The target was a Glyoxalase/Bleomycin resistance protein/Dioxygenase superfamily protein from Bacteroidota.

Target sequence: MTINHLNLVVPDVSKAATFFETYFNFHCDIVKGDNQIAVLTNKEKFSLVIMGSKTGDINYPAAFHTGFILDSPEAVDALHKKLADGNISVPEVPKKIRNSYGFYFYFDNLFIEVGHYLN

Starting minibinder sequence: SMTEQEEQFDFVRFFMEFAVRKIRKNGYSVEEARRRATALVKQIFLGWFGRDKAANFDKFAKEVLAELDQ

Modelled complex:
């Protein structure tokens, strides 16, 4: 058994859905309402639900983040470049930290890790 | 305008029809797809309407699944 479902609350559902489709190989399967909820999946059958906030509360604890582990350091560099070229703020270049190579950035309220585990 | 209960029922129908179809497309049996779809849609529903609406979800999910059998 592994985690195969995640709900994320964001300020702009369609913006976030487009972001995950463009950079993280998700497909937006269905959208409910006017920018309320989007359901995305990837080829591994992971279900990512993006929803707006009815109360306006979109704050996560500072340590909360989601991580994407890629197959190689080269894949990490390529994604960093793709994000930067797409005008996504990625202020830190990829770097080695202990047994991983990667970087962190924010997309709206989401704190995101992209990395590769070294041997 | 819709009542809250009508909104909740339509929400469950919308996502349940989608989720059952999608999970069936991934090769699951009807029974397994309905079980997995119900679990997924329950999480979406409670996230949107609040955890105190769990009994409403259970009622509406049963009604929607009965409709899908027709």
């Amino acid at each position: 058994m592994t985690i195969n479902h995640l709900n994320l609350v964001v300020p702009d559902v369609s913006k976030a859905a487009t972001f995950f489709e463009t950079y993280f190989n998700f497909h937006c399967d269905i959208v409910k309402g006017d920018n309320q909820i989007a359901v995305l999946t990837n080829k591994e059958k992971f279900s990512l639900v993006i929803m707006g906030s009815k109360t306006g509360d979109i704050n996560y604890p500072a340590a909360f983040h989601t991580g994407f582990i890629l197959d190689s350091p080269e894949a990490v560099d390529a994604l960093h470049k793709k994000l930067a070229d797409g005008n996504i703020s990625v202020p830190e270049v990829p770097k080695k930290i202990r047994n991983s190579y990667g970087f962190y950035f924010y997309f709206d309220n989401l704190f995101i890790e992209v990395g590769h585990y070294l041997n | 305008s819709m009542t809250e209960q009508e909104e909740q029922f339509d929400f469950v129908r919308f996502f349940m029809e989608f989720a059952v179809r999608k999970i069936r497309k991934n090769g699951y049996s009807v029974e397994e797809a309905r079980r997995r779809a119900t679990a997924l849609v329950k999480q979406i529903f409670l996230g949107w309407f609040g955890r105190d609406k769990a009994a409403n979800f259970d009622k509406f999910a049963k009604e929607v699944l009965a409709e899908l059998d027709q």

Nothing here was measured; every structure and outcome is a computed prediction.

## Variant 1: Q43H and F49L

Placed in the starting design, Q43H and F49L seemed unfavorable to predicted binding. On the binder's second helix, Gln43 had only brushed target His5 and Asn7, and Phe49 had grazed target Lys54. The variant could not be placed reliably on the target, a loss those light contacts did not explain. The starting design remained the baseline.

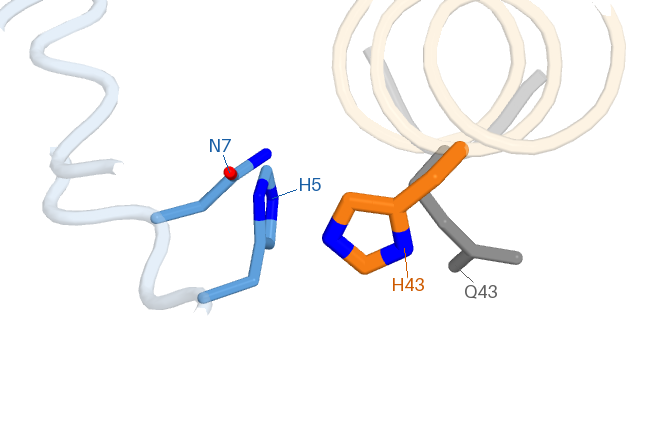
Q43H beside target His5 and Asn7, with the old side chain gray, the new one orange and target residues blue. Dashes in these pictures mark polar contacts in a single prediction; the text goes by what most predictions agree on, which may be fewer bonds.

## Variant 2: I44Y and W48S

For the variant with I44Y and W48S, predicted binding strength shrank. Binder Ile44 had rested on target Ile37 and Val49. One helical turn away, binder Trp48 had covered target Gln36, Ile37, Met51 and Lys54, with a backbone hydrogen bond to Lys54. No dependable complex emerged. Tyrosine may have crowded the site, or serine left it uncovered; neither swap was kept.

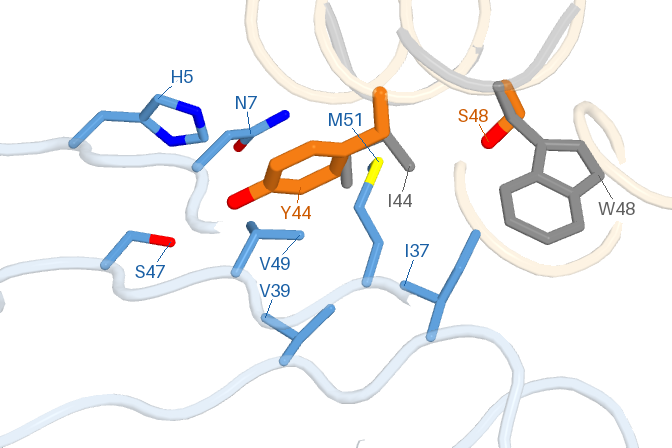
I44Y and W48S laid onto the baseline pose, with target Ile37, Val49, Met51 and their neighbors.

## Variant 3: F14S

Once F14S was in the sequence, predicted affinity was lower. Phe14, on the binder's first helix, had lain along target Ile30, Val31 and Lys32, and without it the binding mode became uncertain. A small polar serine probably could not replace a broad ring against this strand. Phenylalanine stayed.

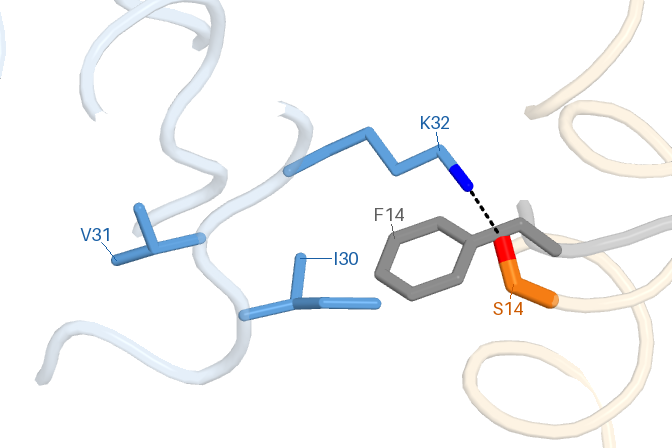
F14S beside target Ile30, Val31 and Lys32.

## Variant 4: F18Y

There was reason to expect that F18Y made binding stronger. Phe18, on the binder's first helix, had sat against target Asp29, Ile30 and Val39. Tyrosine preserved that packing and added a hydrogen bond to Asp29, although binder Lys22 stopped packing against that aspartate. A ring tipped with a hydroxyl appeared well suited to a spot where nonpolar side chains adjoined an acidic one. This variant became the baseline.

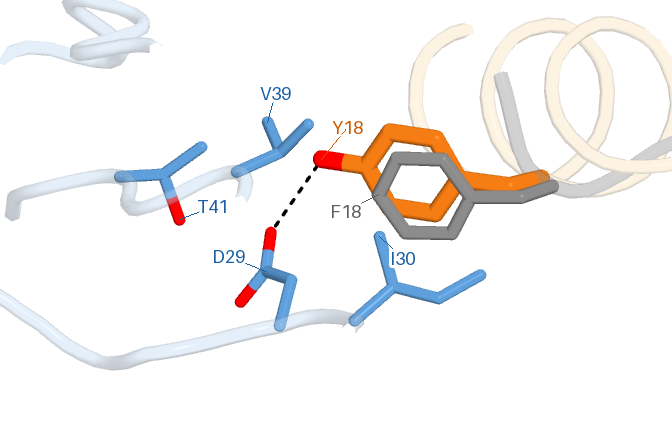
F18Y with target Asp29, Ile30, Val39 and Thr41.

## Variant 5: N26E and L40F

With N26E and L40F, modelled binding improved relative to the baseline. On the binder's second helix, Leu40 had touched target His5, whereas Phe40 reached target Val39, Ser47 and Val49. On the first helix, binder Glu26 leaned on target Lys45 as asparagine had. Binder Lys22 lost its salt bridge to target Asp29.

The larger ring plausibly buried more of the target's strands, and a negative charge near lysine may have helped, but the contributions could not be separated. Both swaps were carried forward.

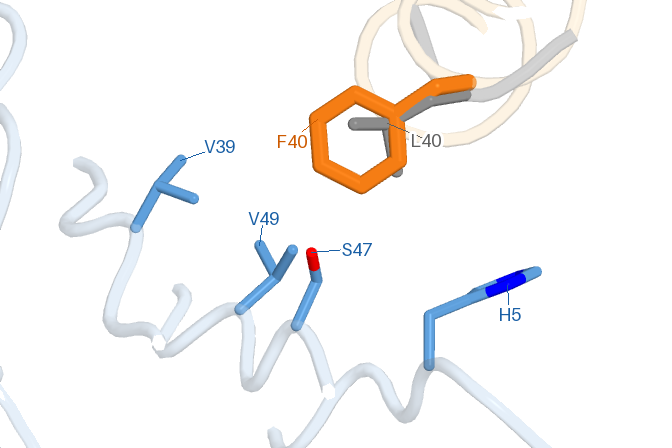
L40F with target His5, Val39, Ser47 and Val49.

## Variant 6: F11L and Q43S

Added to the baseline, F11L and Q43S seemed favorable to predicted binding. Binder Phe11 had pressed against target Ile37, while Leu11 only skimmed Ile37 and Lys32. Binder Ser43 retained a faint contact with target His5 but not Asn7. Elsewhere, binder Asp10 gained a salt bridge to target Lys32, and binder Trp48 lost its backbone hydrogen bond to target Lys54.

Smaller side chains may have let the helices settle and the charges pair, though neither swap could be credited alone. Both entered the baseline.

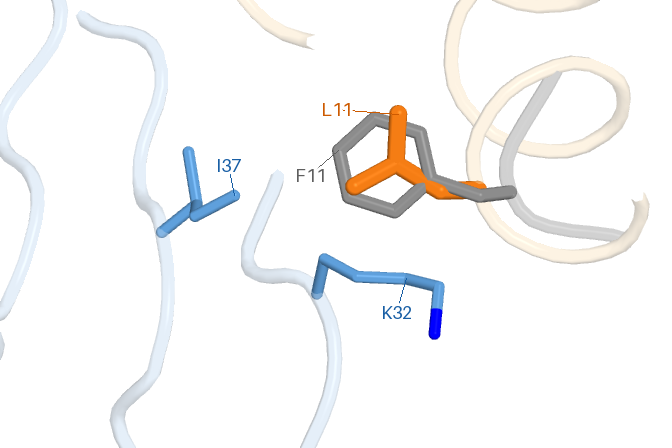
F11L beside target Lys32 and Ile37.

## Variant 7: F15Y and Y18L

For the F15Y and Y18L variant, computed binding strength fell sharply. Phe15, on the binder's first helix, had nestled among target Ile30, Lys32, Ile37 and Val39. The swaps brought a hydroxyl to that largely nonpolar patch and removed the binder tyrosine that bonded to target Asp29. Either could have explained why no reliable complex was found, and both were dropped.

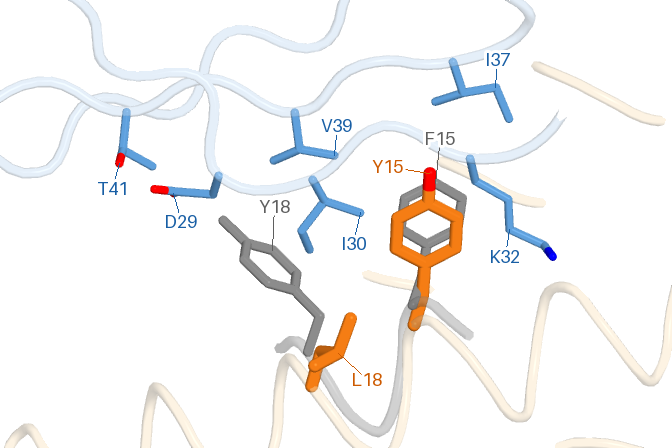
F15Y and Y18L with target Asp29, Ile30, Lys32, Ile37, Val39 and Thr41.

## Variant 8: F15Q

Once F15Q was introduced, expected affinity was far lower. The binder had no convincing placement without the ring that had met target Ile30, Lys32, Ile37 and Val39. Glutamine's amide needs hydrogen-bond partners when buried, and this patch presumably offered too few. The baseline stood.

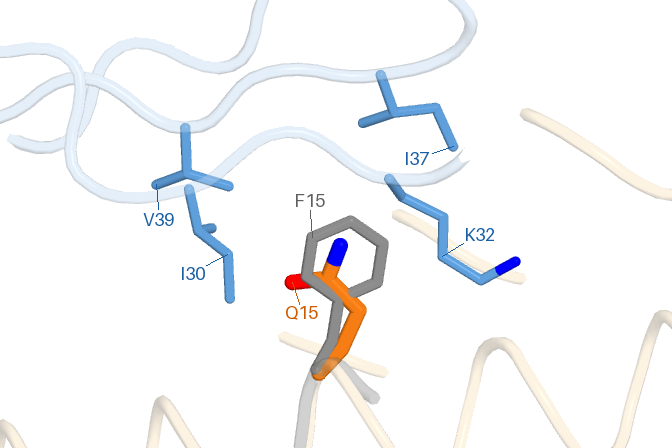
F15Q laid onto the baseline pose, with target Ile30, Lys32, Ile37 and Val39.

## Variant 9: F15D

There was reason to expect that F15D made binding much weaker. Although target Lys32 offered a possible charge partner, no trustworthy pose replaced the packing of binder Phe15. Aspartate is short and costly to strip of water, which likely made it a poor match for the target's isoleucines and valine. It was not kept.

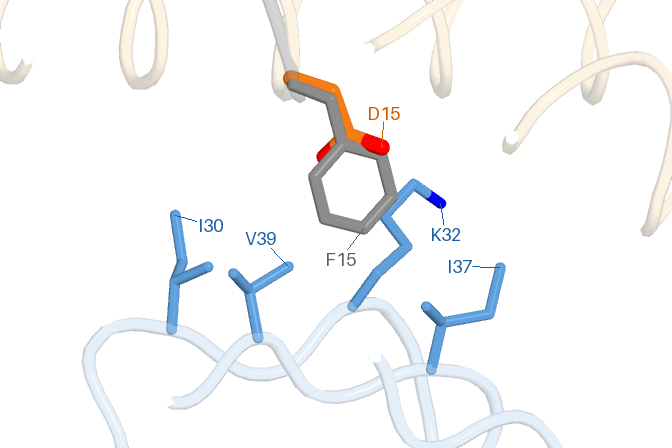
F15D superimposed on the baseline pose, with target Ile30, Lys32, Ile37 and Val39.

## Variant 10: W48I and F49E

With W48I and F49E, predicted binding deteriorated greatly relative to the baseline. Binder Trp48 had spanned target Gln36, Ile37, Met51, Gly52 and Lys54; isoleucine reached only Ile37 and Met51. Binder Phe40 also lost target Val39, and binder Ile44 lost target Ile37.

In exchange, binder Glu49 formed a salt bridge with target Lys54, and binder Leu11 settled against target Lys32. These gains apparently could not offset thinner packing along the second helix. Both swaps were set aside.

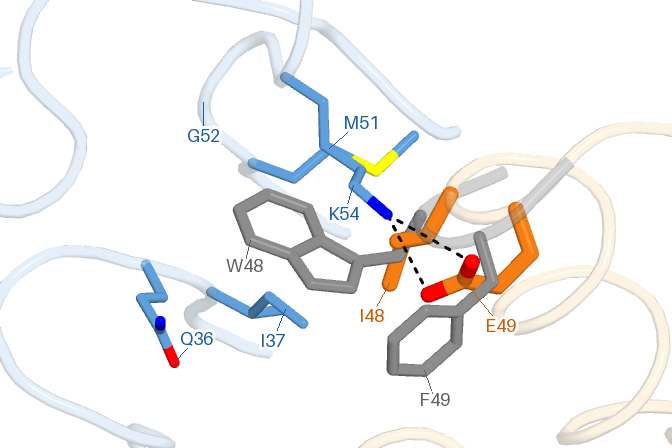
W48I and F49E with target Gln36, Ile37, Met51, Gly52 and Lys54.

## Variant 11: F14Y and S43Y

Together, F14Y and S43Y seemed strongly unfavorable to modelled binding. Binder Tyr14 kept the packing on target Ile30, Val31 and Lys32 and added a hydrogen bond to the Val31 backbone. Binder Tyr43 merely brushed target His5 and Asn7. Binder Leu11 gained packing on target Lys32, while binder Phe40 lost a contact it made with target His5 in the baseline. These modest shifts did not explain so large a drop, and neither swap was retained.

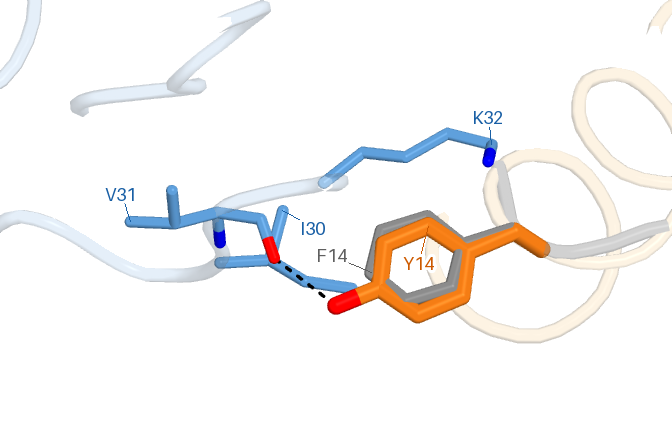
F14Y beside target Ile30, Val31 and Lys32.

## Variant 12: V30A

For the V30A variant, predicted binding strength persisted at about the same level. Neither valine nor alanine at this position in the binder's second helix made lasting contact with the target, which probably explained the tolerance. The baseline kept valine.

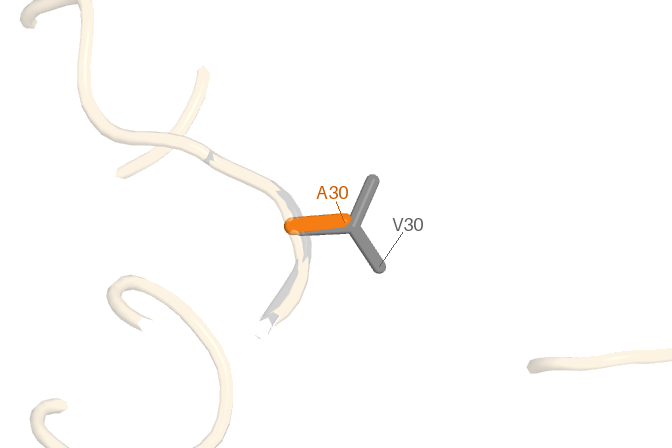
V30A, with no target residue near enough to be drawn.

## Variant 13: Y18H

Once Y18H was in place, computed affinity was much lower. Binder His18 held on to target Ile30 but gave up the packing on Asp29 and Val39 and the hydrogen bond to Asp29. Binder Lys22 regained its salt bridge to target Asp29 while losing its packing on target Thr41. The smaller, more polar ring apparently could not fill the space that both phenylalanine and tyrosine had occupied. Tyrosine stayed.

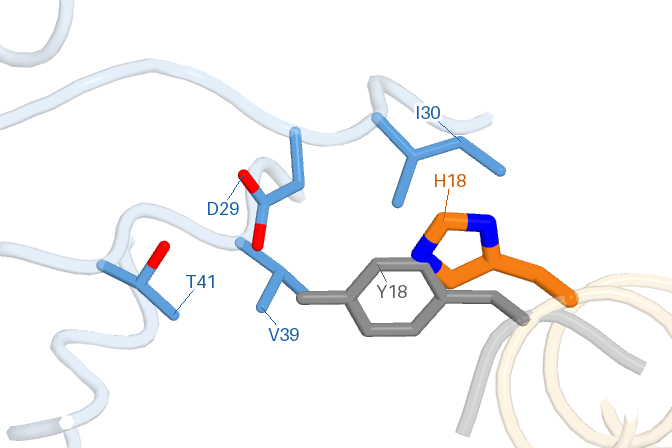
Y18H with target Asp29, Ile30, Val39 and Thr41.

## Variant 14: F15I and F40W

There was reason to expect that F15I with F40W made binding far weaker. Binder Trp40 met target His5, Val39, Ser47 and Val49, just as Phe40 did in the baseline. Binder Ile15, however, only grazed target Ile30, and binder Ile44 and Trp48 both came off target Ile37. The contacts suggested that being nonpolar was not enough at binder position 15, though the bulkier tryptophan might also have displaced the second helix. Neither swap was adopted.

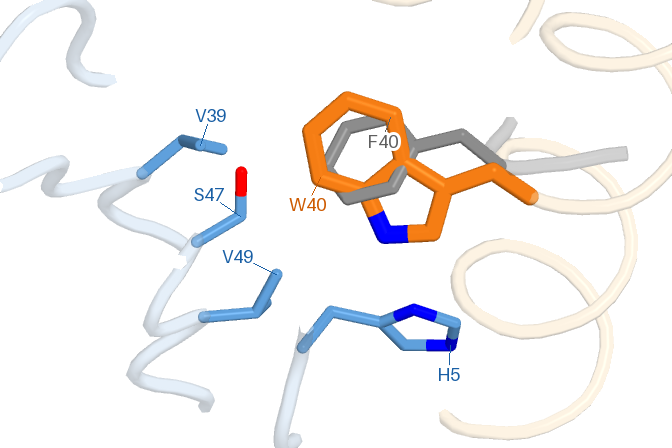
F40W with target His5, Val39, Ser47 and Val49.

## Variant 15: F49L

With F49L alone, predicted binding deteriorated relative to the baseline. Binder Leu49, like phenylalanine before it, made only glancing contact with target Lys54, so the contacts offered no explanation. The result did suggest that this swap had contributed to the loss in variant 1. Phenylalanine was retained.

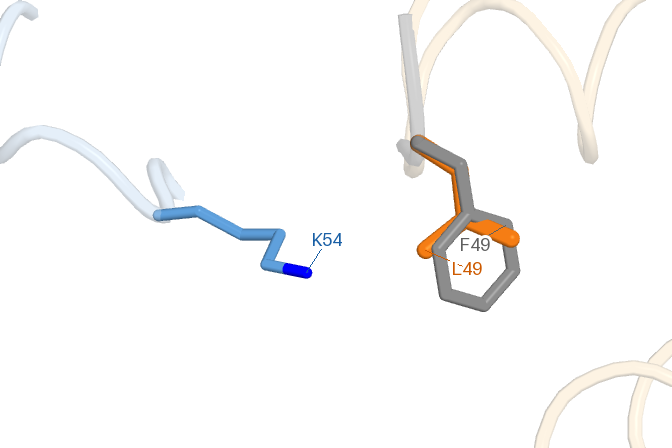
F49L beside target Lys54.

## Variant 16: F15R

Placed in the baseline, F15R seemed highly unfavorable to predicted binding. The packing of binder Phe15 gave way to an unresolved binding mode. Arginine would have brought a positive charge among target Ile30, Ile37 and Val39, close to the like charge of Lys32. As with glutamine and aspartate, a polar group probably suited this patch poorly. The baseline was unchanged.

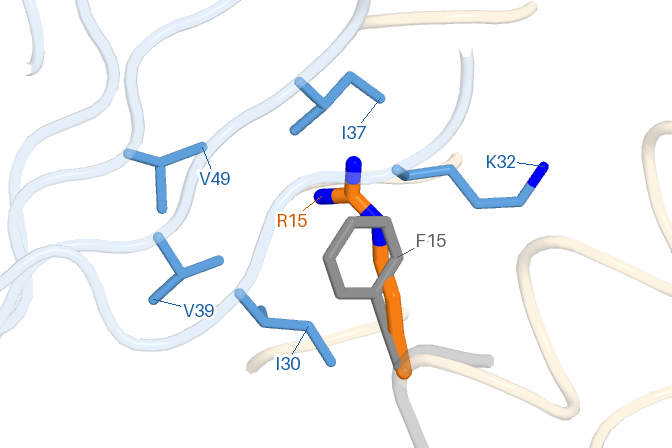
F15R laid onto the baseline pose, with target Ile30, Lys32, Ile37, Val39 and Val49.

## Variant 17: F15R and I44Y

For the variant pairing F15R with I44Y, expected binding strength shrank severely. Binder Phe15 and Ile44 had converged on target Ile37 from separate helices, and replacing both left no credible pose. Since F15R had caused a large loss by itself, little could be learned about I44Y. Both swaps were discarded.

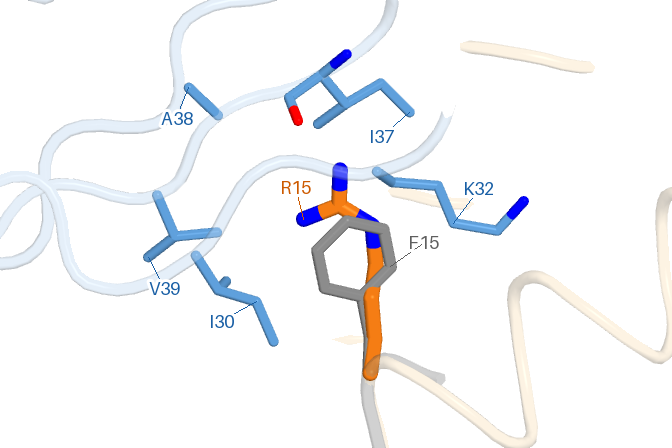
F15R in this variant, laid onto the baseline pose, with target Ile30, Lys32, Ile37, Ala38 and Val39.

## Variant 18: W48H and F49Q

Once W48H and F49Q were in the sequence, predicted affinity was far lower. Binder His48 kept target Ile37, Met51 and Lys54 but no longer reached Gln36 or Gly52, while binder Gln49 hydrogen-bonded to Lys54. Binder Lys22 lost its packing on target Thr41, as did binder Phe40 on target Val39. As in variant 10, a new polar contact seemed a poor trade for the large aromatic side chains. The baseline held.

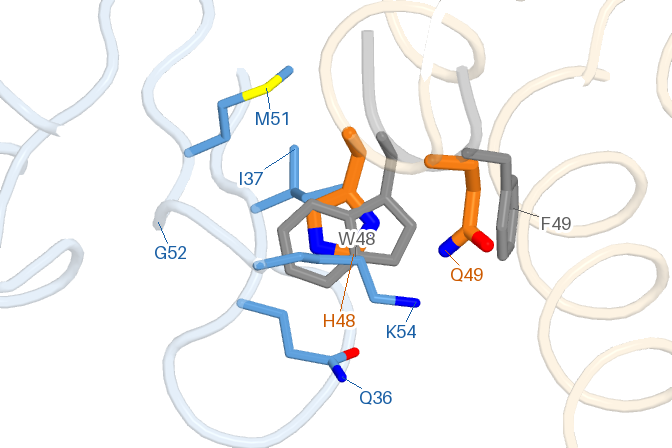
W48H and F49Q with target Gln36, Ile37, Met51, Gly52 and Lys54.

## The final design and the target's preferences

The best design was variant 6, which carried F11L, F18Y, N26E, L40F and Q43S and was predicted to bind far better than the start.

Final sequence: SMTEQEEQFDLVRFFMEYAVRKIRKEGYSVEEARRRATAFVKSIFLGWFGRDKAANFDKFAKEVLAELDQ

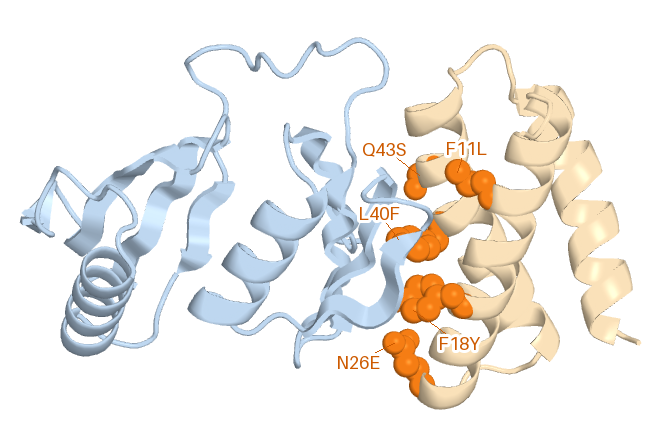
The whole final complex, with the target pale blue, the binder pale orange and side chains that differ from the start as orange spheres.

The predictions favored broad aromatic packing over the target's strands, around Ile30, Ile37, Val39 and Val49. On the binder's first helix, that meant Phe14 along the strand, Phe15 on the nonpolar patch, and Tyr18 bonding to target Asp29, the only improvement traced to a single swap. Binder Asp10 paired with target Lys32, and binder Lys22 rested on target Thr41.

On the binder's second helix, they favored Phe40, Ile44 and Trp48, although each was changed only alongside another position. Binder Phe49 was preferred to leucine despite its light contact. Binder Leu11, Glu26 and Ser43 belonged to favorable pairs, with their individual value unresolved.

The predictions argued against polar or charged residues at binder position 15, serine at 14 and histidine at 18, and against shrinking 48 and 49 together. New hydrogen bonds and salt bridges did not rescue variants that gave up aromatic packing, so the favored approach was to preserve that packing and add polar contacts around it.